Designing a nanobody against ribosomal protein uS8

The target is bacterial small ribosomal subunit protein uS8: MTDPIADMLTRIRNANVVYRETVDVPASRMKRAIAQILKEEGFIRDYELVEDGKQGIIRLHLKYGPNRERVISGLKRISRPGLRVYAGYEELPRVLGGLGIAVLSTSKGIMTEKRARQEHIGGEVLCYVW

The starting nanobody, numbered sequentially rather than by an antibody scheme: QVQLQESGGGLVQAGGSLRLSCAASGSTSSISMMGWYRQAPGKEREFVAGILLKWRTAYADSVKGRFTISRDNDTVYLQMNSLKPEDTAVYYCAAILYGNALSEGLDYYWGQGTQVTVSS

Structure prediction before any mutation:
């Protein structure tokens, strides 16, 4: 596994396209932080940790509207092992003017660009979600 | 293919109101986001307001409290109240389809624009 975050995003995207109720990803501290942000921002209904005798599994509960609208419209991996992407405080991205989110890895943890802006810090731009 | 047609622009005095409309046609079932951008002479195109489906909205700081975005099926509206001369610009309707990769200028469908001019 050369990019575990890209793997997580791809699993979510594939499940979302075919309207699955849940998607499982191998657990990690970083992926759990990303799942928490997705829940807080309303892109998923919930997530849970499921024991599997190893590192565990994050089970994400995907969210759809009453007319089968996909709440997650898209996901994009930004920083990747072959080409890391950083943004300073002054250059924090806005995704679709704020309709979407950017998820950053910062010295104070994994957070959205909105929170990073409030904290006056930058970091590595992990992904966009919208 | 999606086509976007704006309407409702015009000339208005400062403090006045306008309502822009944007009708989408073509393969509209795939539209996840609709919104408005604007471009004043000599400036870059900037985000004004957007709506994701019917439940997530965003506004530029300069228009919060004055502008309201809404969506009815494949038509998006921008109610612009308390207009200021600095709101003068060409307003462009924008749409994004499900599954498109986000990148500048490549994943958007754009209308032709409608001129809004606010006189002092």
């Amino acid at each position: 596994m050369t990019d575990p975050i890209a793997d997580m995003l791809t699993r979510i995207r594939n499940a979302n396209v075919v309207y699955r109720e849940t998607v499982d990803v191998p657990a990690s501290r970083m992926k759990r932080a990303i799942a928490q942000i997705l829940k807080e921002e309303g892109f998923i209904r919930d997530y849970e940790l499921v024991e599997d005798g190893k590192q565990g599994i994050i089970r994400l509960h995907l969210k759809y509207g009453p007319n089968r609208e996909r709440v997650i419209s898209g996901l994009k991996r930004i920083s990747r092992p072959g080409l890391r992407v950083y943004a300073g405080y002054e250059e924090l991205p806005r995704v679709l003017g704020g309709l979407g989110i950017a998820v950053l890895s910062t010295s104070k943890g994994i957070m959205t660009e909105k929170r990073a802006r409030q904290e006056h810090i930058g970091g590595e731009v992990l992904c966009y979600v919208w | 293919q999606v086509q976007l047609q704006e309407s409702g622009g015009g000339l208005v005095q400062a403090g006045g109101s306008l309502r822009l409309s944007c009708a989408a046609s073509g393969s509209t079932s795939s539209i996840s986001m609709m919104g408005w951008y604007r471009q004043a002479p000599g400036k870059e195109r900037e985000f004004v307001a957007g709506i994701l489906l019917k439940w997530r909205t965003a506004y530029a700081d300069s228009v919060k409290g004055r502008f309201t975005i809404s969506r009815d099926n494949d038509t998006v509206y921008l109610q612009m109240n308390s207009l200021k001369p600095e709101d003068t610009a060409v307003y462009y309707c924008a749409a994004i389809l499900y599954g498109n990769a986000l990148s500048e200028g490549l994943d958007y469908y754009w209308g032709q624009g409608t001129q809004v001019t606010v006189s002092s």

Every structure and binding effect described here is a computed prediction, and nothing has been measured.

1. L106P has a positive predicted effect and becomes the current lead. Leu106, in the binder's CDR3 loop, has no lasting contact with the target, whereas proline rests against target Leu96 and Trp130. Its compact ring probably suits this hydrophobic patch and may steady the loop. Binder Met33 also reaches the same pair, and the backbone of binder Asn100 gains a hydrogen bond to target Arg13.

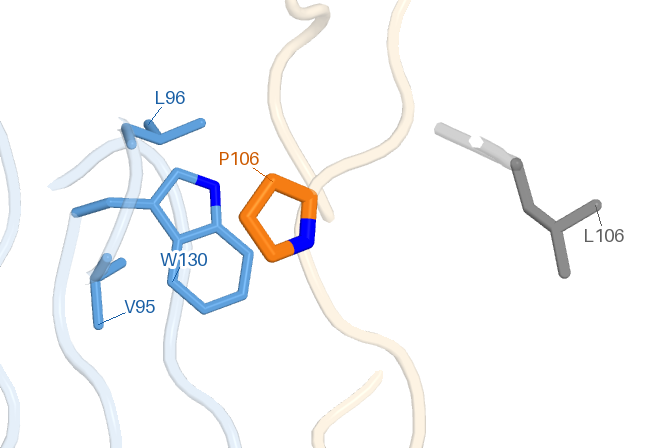
L106P beside target Val95, Leu96 and Trp130, with the old binder overlaid on the new pose, the old side chain gray, the new one orange and target residues blue. Throughout, dashed lines are the polar contacts of just the one model drawn; the text counts only contacts that most of the models share.

2. For L53G+N100R+S103Y, the predicted effect is positive, and all three substitutions carry forward. In CDR3, Ser103 only grazes target Lys76, but tyrosine lies against target Arg77 and Arg80, whose flat charged groups are good partners for an aromatic ring. Binder Arg100 keeps the backbone bond to target Arg13, while Gly53 in CDR2 gives up most of the contact with target Glu69. Target Trp130 now meets binder Leu52 in place of Met33. The tyrosine is a plausible contributor, though it is not tested alone.

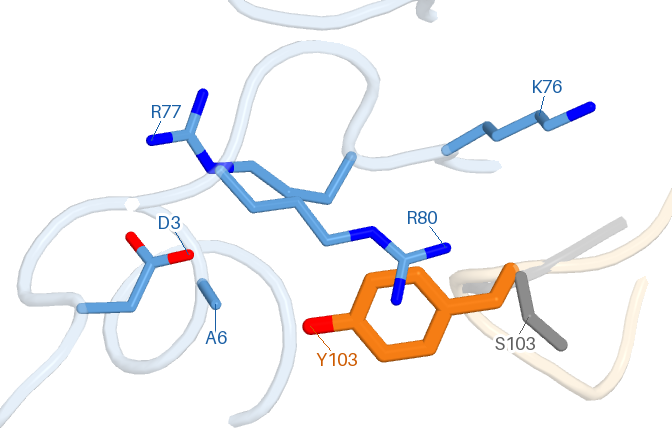
S103Y with target Lys76, Arg77 and Arg80.

3. K54S+A101S gives a positive predicted effect and takes over as the lead. In CDR2, Ser54 keeps lysine's backbone hydrogen bond to target Glu69 and adds one through its hydroxyl. A short donor may meet this carboxylate more neatly than a long, flexible lysine. Binder position 101 only skims target Arg13 and Leu75 either way, although a contribution from it cannot be excluded.

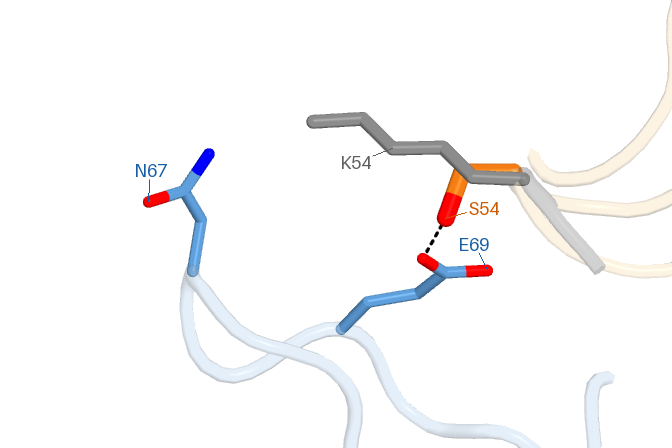
K54S with target Asn67 and Glu69.

4. The predicted effect of M33F+G99A+L102I is neutral, so the lead stays. Phe33 in CDR1 adds target Leu96 to the existing contact with Leu99. Binder Ala99 keeps its backbone bond to target Ser73 and reaches Trp130, and binder Ile102 shifts along the target helix carrying Leu9. Those gains may be offset elsewhere, as binder Phe47 leaves target Leu99 and binder Arg56 leaves target Phe43.

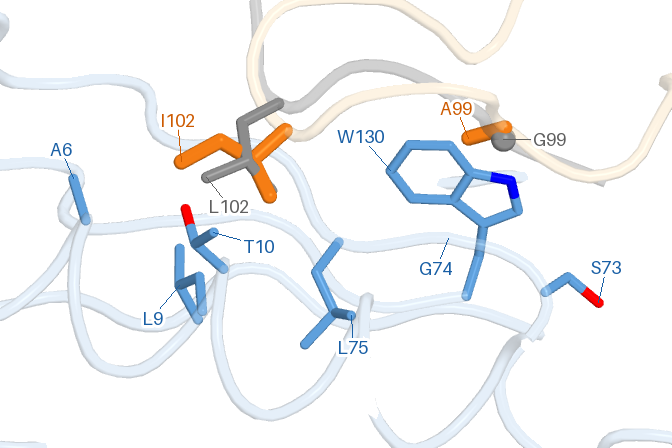
L102I and G99A with target Ala6, Leu9, Thr10, Ser73, Leu75 and Trp130.

5. With M33H+L52R+Y103P, the predicted effect is strongly negative, and the mutant is dropped. Leu52 in CDR2 sits against target Leu99 and Trp130; arginine instead forms a salt bridge with target Glu69 and hydrogen bonds nearby. Binder Pro103 loses the tyrosine's contacts with target Arg77 and Arg80, and binder Ser54 loses its bonds to Glu69. The new polar links seem a poor trade, even with binder His33 touching target Leu96, Leu99 and Trp130.

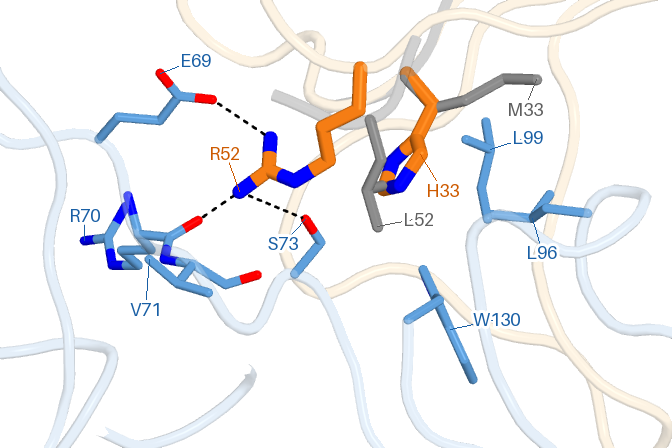
L52R and M33H with target Glu69, Val71, Ser73, Leu96, Leu99 and Trp130.

6. G53R+A58V+G105E is strongly negative in its predicted effect and is set aside. Locally, the substitutions look reasonable: binder Arg53 leans on target Glu69, Val58 retains alanine's contact with target Leu99, and Glu105 swaps a backbone hydrogen bond for a salt bridge to target Lys76. However, binder Leu52 comes off target Leu99 and Trp130, and binder Trp55 off target Gly42. The cost may lie in this disturbed CDR2 packing.

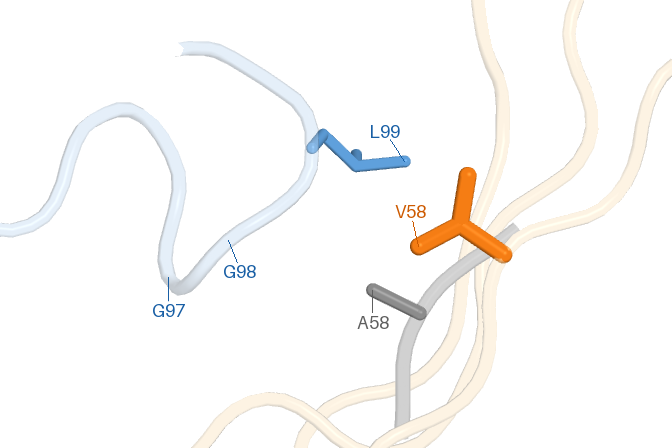
A58V with target Gly97, Gly98 and Leu99.

7. R56Q+E104D has a large negative predicted effect, leaving the lead unchanged. Arg56 in CDR2 forms a salt bridge with target Glu41, hydrogen bonds to the target backbone at Glu41 and Leu99, and lies along Phe43 and Leu99. Shorter, uncharged glutamine sustains none of this. Since binder position 104 stays at the fringe with either acid, losing the arginine is the likelier cause.

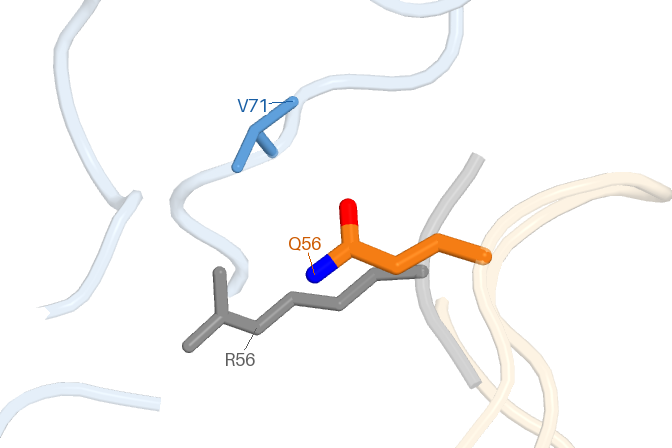
R56Q with target Val71, the old binder overlaid on the new pose.

8. G99Y comes out neutral in the prediction and is not adopted. This CDR3 position bonds to target Ser73 backbone to backbone, which tyrosine does just as glycine does. The ring finds no steady partner, suggesting that there is room for a side chain here but little to gain from one.

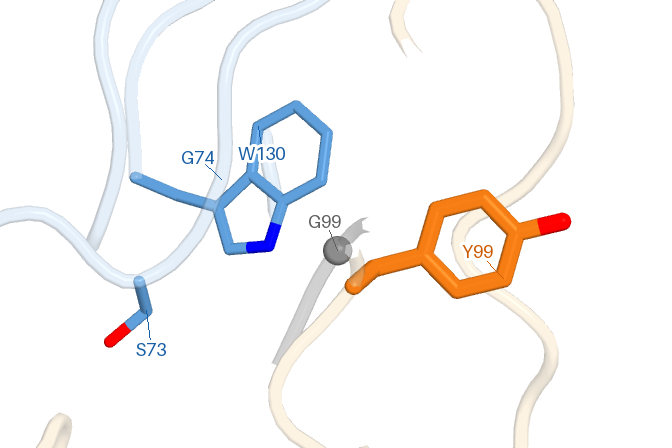
G99Y with target Ser73, Gly74 and Trp130.

9. On its own, L102I has a neutral predicted effect, and the lead keeps leucine. Binder Leu102 nestles against target Leu9, Thr10 and Leu75, while isoleucine meets Ala6, Leu9 and Arg13. Both pair their backbone with that of target Arg77. The two isomers appear to offer equivalent ways of filling the same spot.

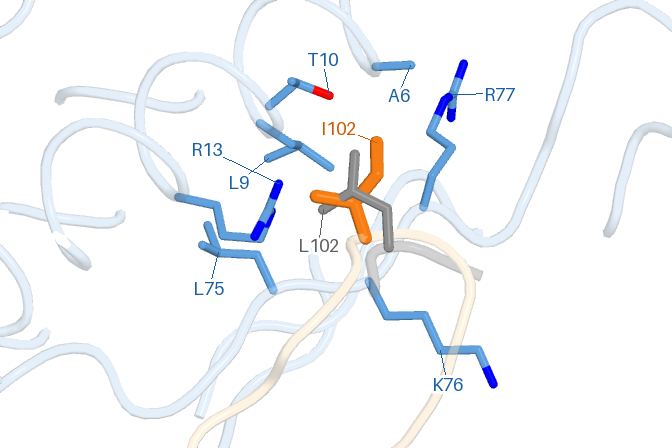
L102I with target Ala6, Leu9, Thr10, Arg13, Leu75 and Arg77.

10. For Y98F+L102E+Y103N, the predicted effect is sharply negative, and none is kept. Binder Glu102 forms salt bridges with target Arg13 and Arg80 but abandons leucine's packing and its backbone bond to target Arg77. Binder Asn103 holds no stable contact, and Phe98 moves from target Arg70 and Ser73 to Leu96 and Trp130. The backbone bonds from binder Gly99 and Gly105 also vanish. Matching charges apparently cannot make up for unseating so much of CDR3.

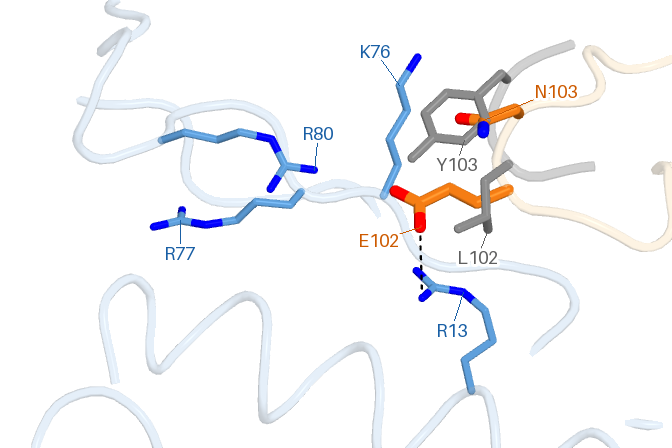
L102E and Y103N with target Arg13, Lys76, Arg77 and Arg80, the old binder overlaid on the new pose.

11. G105P leaves predicted binding about the same, so glycine stays. Proline loses the backbone hydrogen bond to target Lys76, while binder Ser32 picks up contact with target Ser73. Either that bond matters little, or the new contact and a stiffer loop compensate for it.

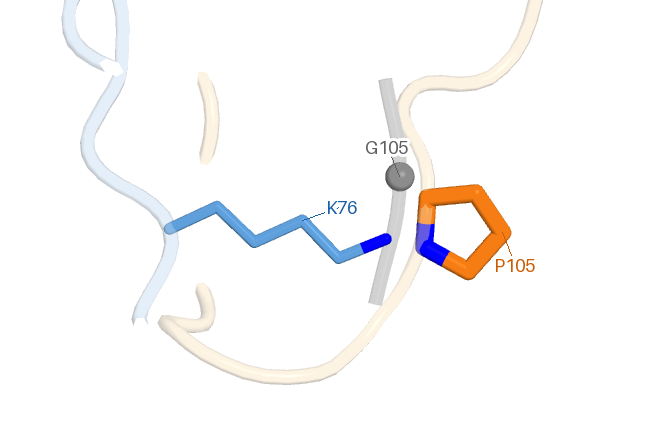
G105P with target Lys76.

12. The single substitution L52F has a strongly negative predicted effect and is rejected. Leucine fits against target Leu99 and Trp130, but phenylalanine merely brushes target Ser73. Its CDR2 neighbours suffer too: Trp55 loses target Gly42 and Phe43, and Arg56 loses its hydrogen bond to the backbone of target Glu41. Being hydrophobic seems insufficient here, and the larger, rigid ring probably pushes the loop out of place.

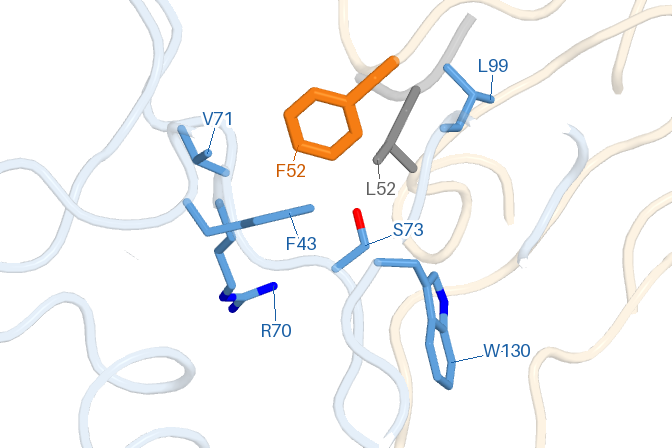
L52F with target Phe43, Ser73, Leu99 and Trp130.

13. L52F+S54T+G105S produces a large negative predicted effect, and the lead stands. This time binder Phe52 does reach target Leu99 and Trp130, yet binder Trp55 and Arg56 lose the same contacts as before. That points to the ring's effect on its neighbours as the common problem. Binder Thr54 also gives up the bonds to target Glu69, while Ser105 offers a side-chain hydrogen bond to target Lys76.

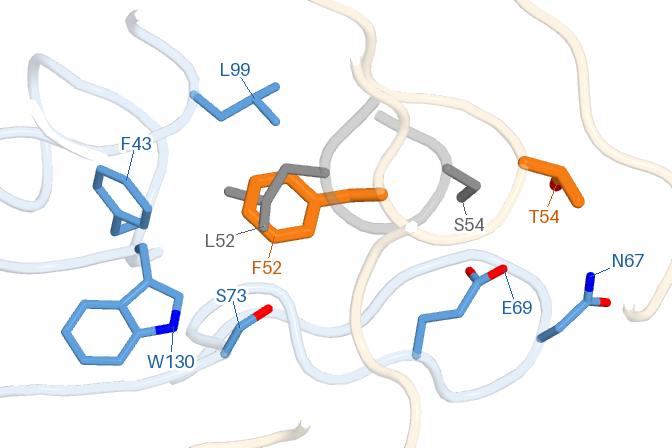
L52F and S54T with target Phe43, Glu69, Ser73, Leu99 and Trp130.

14. The predicted effect of T57I+I96V+L102I is positive, making this mutant the current lead. Binder position 57 hardly meets target Leu99 before or after. Binder Val96 preserves isoleucine's contact with target Leu96, which binder Met33 now touches as well. Binder Ile102 again exchanges target Thr10 and Leu75 for Ala6 and Arg13. Because L102I alone is neutral, the gain presumably involves the other substitutions or the combination, but the contacts give no clear explanation.

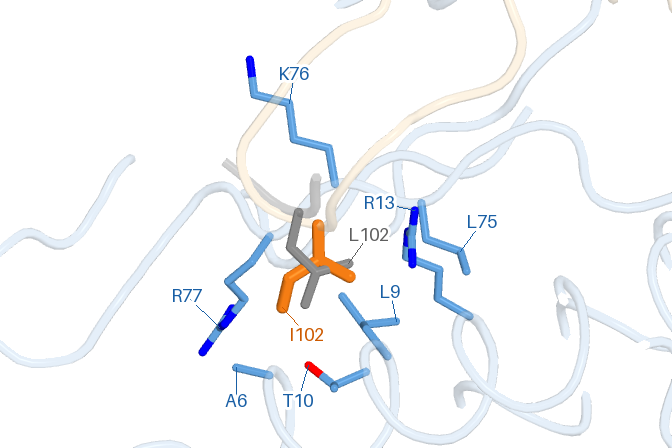
L102I among target Ala6, Leu9, Thr10, Arg13, Leu75 and Arg77.

15. S54L+R56G+P106V has a strongly negative predicted effect and goes no further. Binder Gly56 has no side chain to pair with target Glu41 or cover Phe43 and Leu99. It removes a positive charge from the vicinity of target Lys114, but any relief seems outweighed. Binder Leu54 touches target Glu69 without hydrogen bonding, and Val106 keeps target Trp130 but loses Leu96. The result fits an important role for Arg56, although all three substitutions remove contacts.

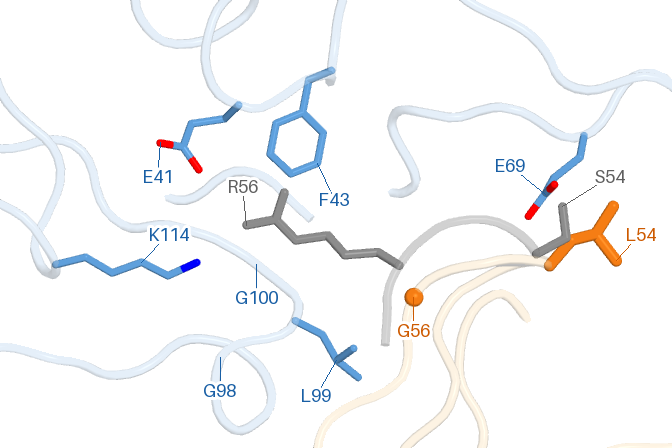
R56G and S54L with target Glu41, Phe43, Glu69, Leu99 and Lys114.

16. With W55Y+G105I, the prediction is strongly negative, so neither is retained. Trp55 in CDR2 spans target Gly42, Phe43 and Val71. Tyrosine settles on target Glu69 and Val71, bonding to the latter's backbone, but leaves Gly42 and Phe43. Binder Ile105 replaces the backbone bond to target Lys76 with simple packing. Tryptophan's broader ring may cover this surface better, though the two substitutions cannot be separated.

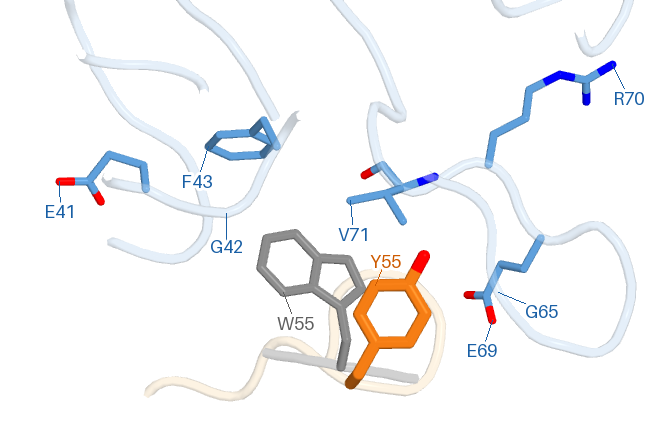
W55Y with target Gly42, Phe43, Glu69 and Val71.

17. M33W+S101Q+G105L brings a large negative predicted effect and is discarded. Binder Trp33 keeps methionine's contacts with target Leu96 and Leu99 and adds a hydrogen bond to the Leu96 backbone. However, the binder's framework residue Phe47 loses both leucines, possibly crowded out by the bigger ring. Binder Gln101 remains peripheral, and Leu105 rests on target Lys76 without glycine's backbone bond. As in mutant 16, binder Ile102 loses target Arg13, so bulk at position 105 may share the blame.

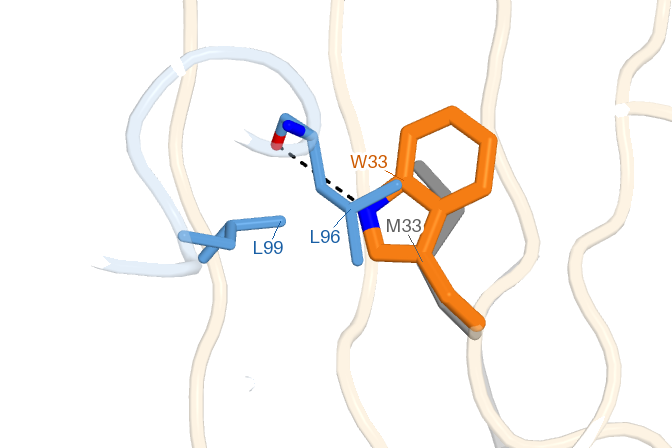
M33W with target Leu96 and Leu99.

The best design overall is mutant 14, which carries L53G+K54S+T57I+I96V+N100R+A101S+L102I+S103Y+L106P relative to the start. Together these have a strongly positive predicted effect, and the interface is modelled with confidence.

Its sequence is: QVQLQESGGGLVQAGGSLRLSCAASGSTSSISMMGWYRQAPGKEREFVAGILGSWRIAYADSVKGRFTISRDNDTVYLQMNSLKPEDTAVYYCAAVLYGRSIYEGPDYYWGQGTQVTVSS

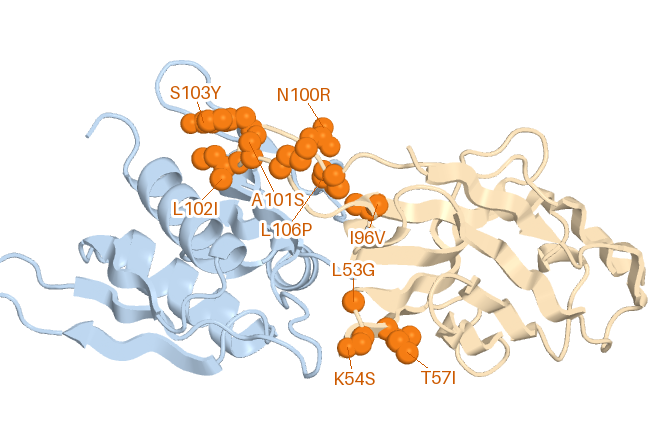
The whole final complex, with the target pale blue, the binder pale orange and the side chains that differ from the start as orange spheres.

What does uS8 want from a binder? The predictions favor close, mostly hydrophobic cover over target Leu96, Leu99 and Trp130, supplied by binder Met33, Phe47, Leu52, Ala58, Val96, Pro106 and Tyr108. The clearest evidence comes from single substitutions: proline is preferred to leucine at 106, and leucine is much preferred to phenylalanine at 52.

In CDR2, they also favor a small hydrogen-bond donor at 54 for target Glu69, a broad aromatic ring at 55 over target Gly42, Phe43 and Val71, and arginine at 56 for target Glu41. In CDR3, they favor backbone pairing with target Ser73 and Arg77, leucine or isoleucine at 102 against target Leu9, and tyrosine at 103 beside target Arg77 and Arg80. Most of these preferences are inferred from combined substitutions and are less certain. Binder position 99 is tolerant, and 105 accepts glycine or proline.

The predictions argue against an aromatic ring at binder position 52 and, more tentatively, against removing Arg56 or placing tryptophan at 33 or bulky side chains at 105. They also discourage gaining a salt bridge at the expense of hydrophobic packing, since every mutant that makes that trade is predicted to fare far worse.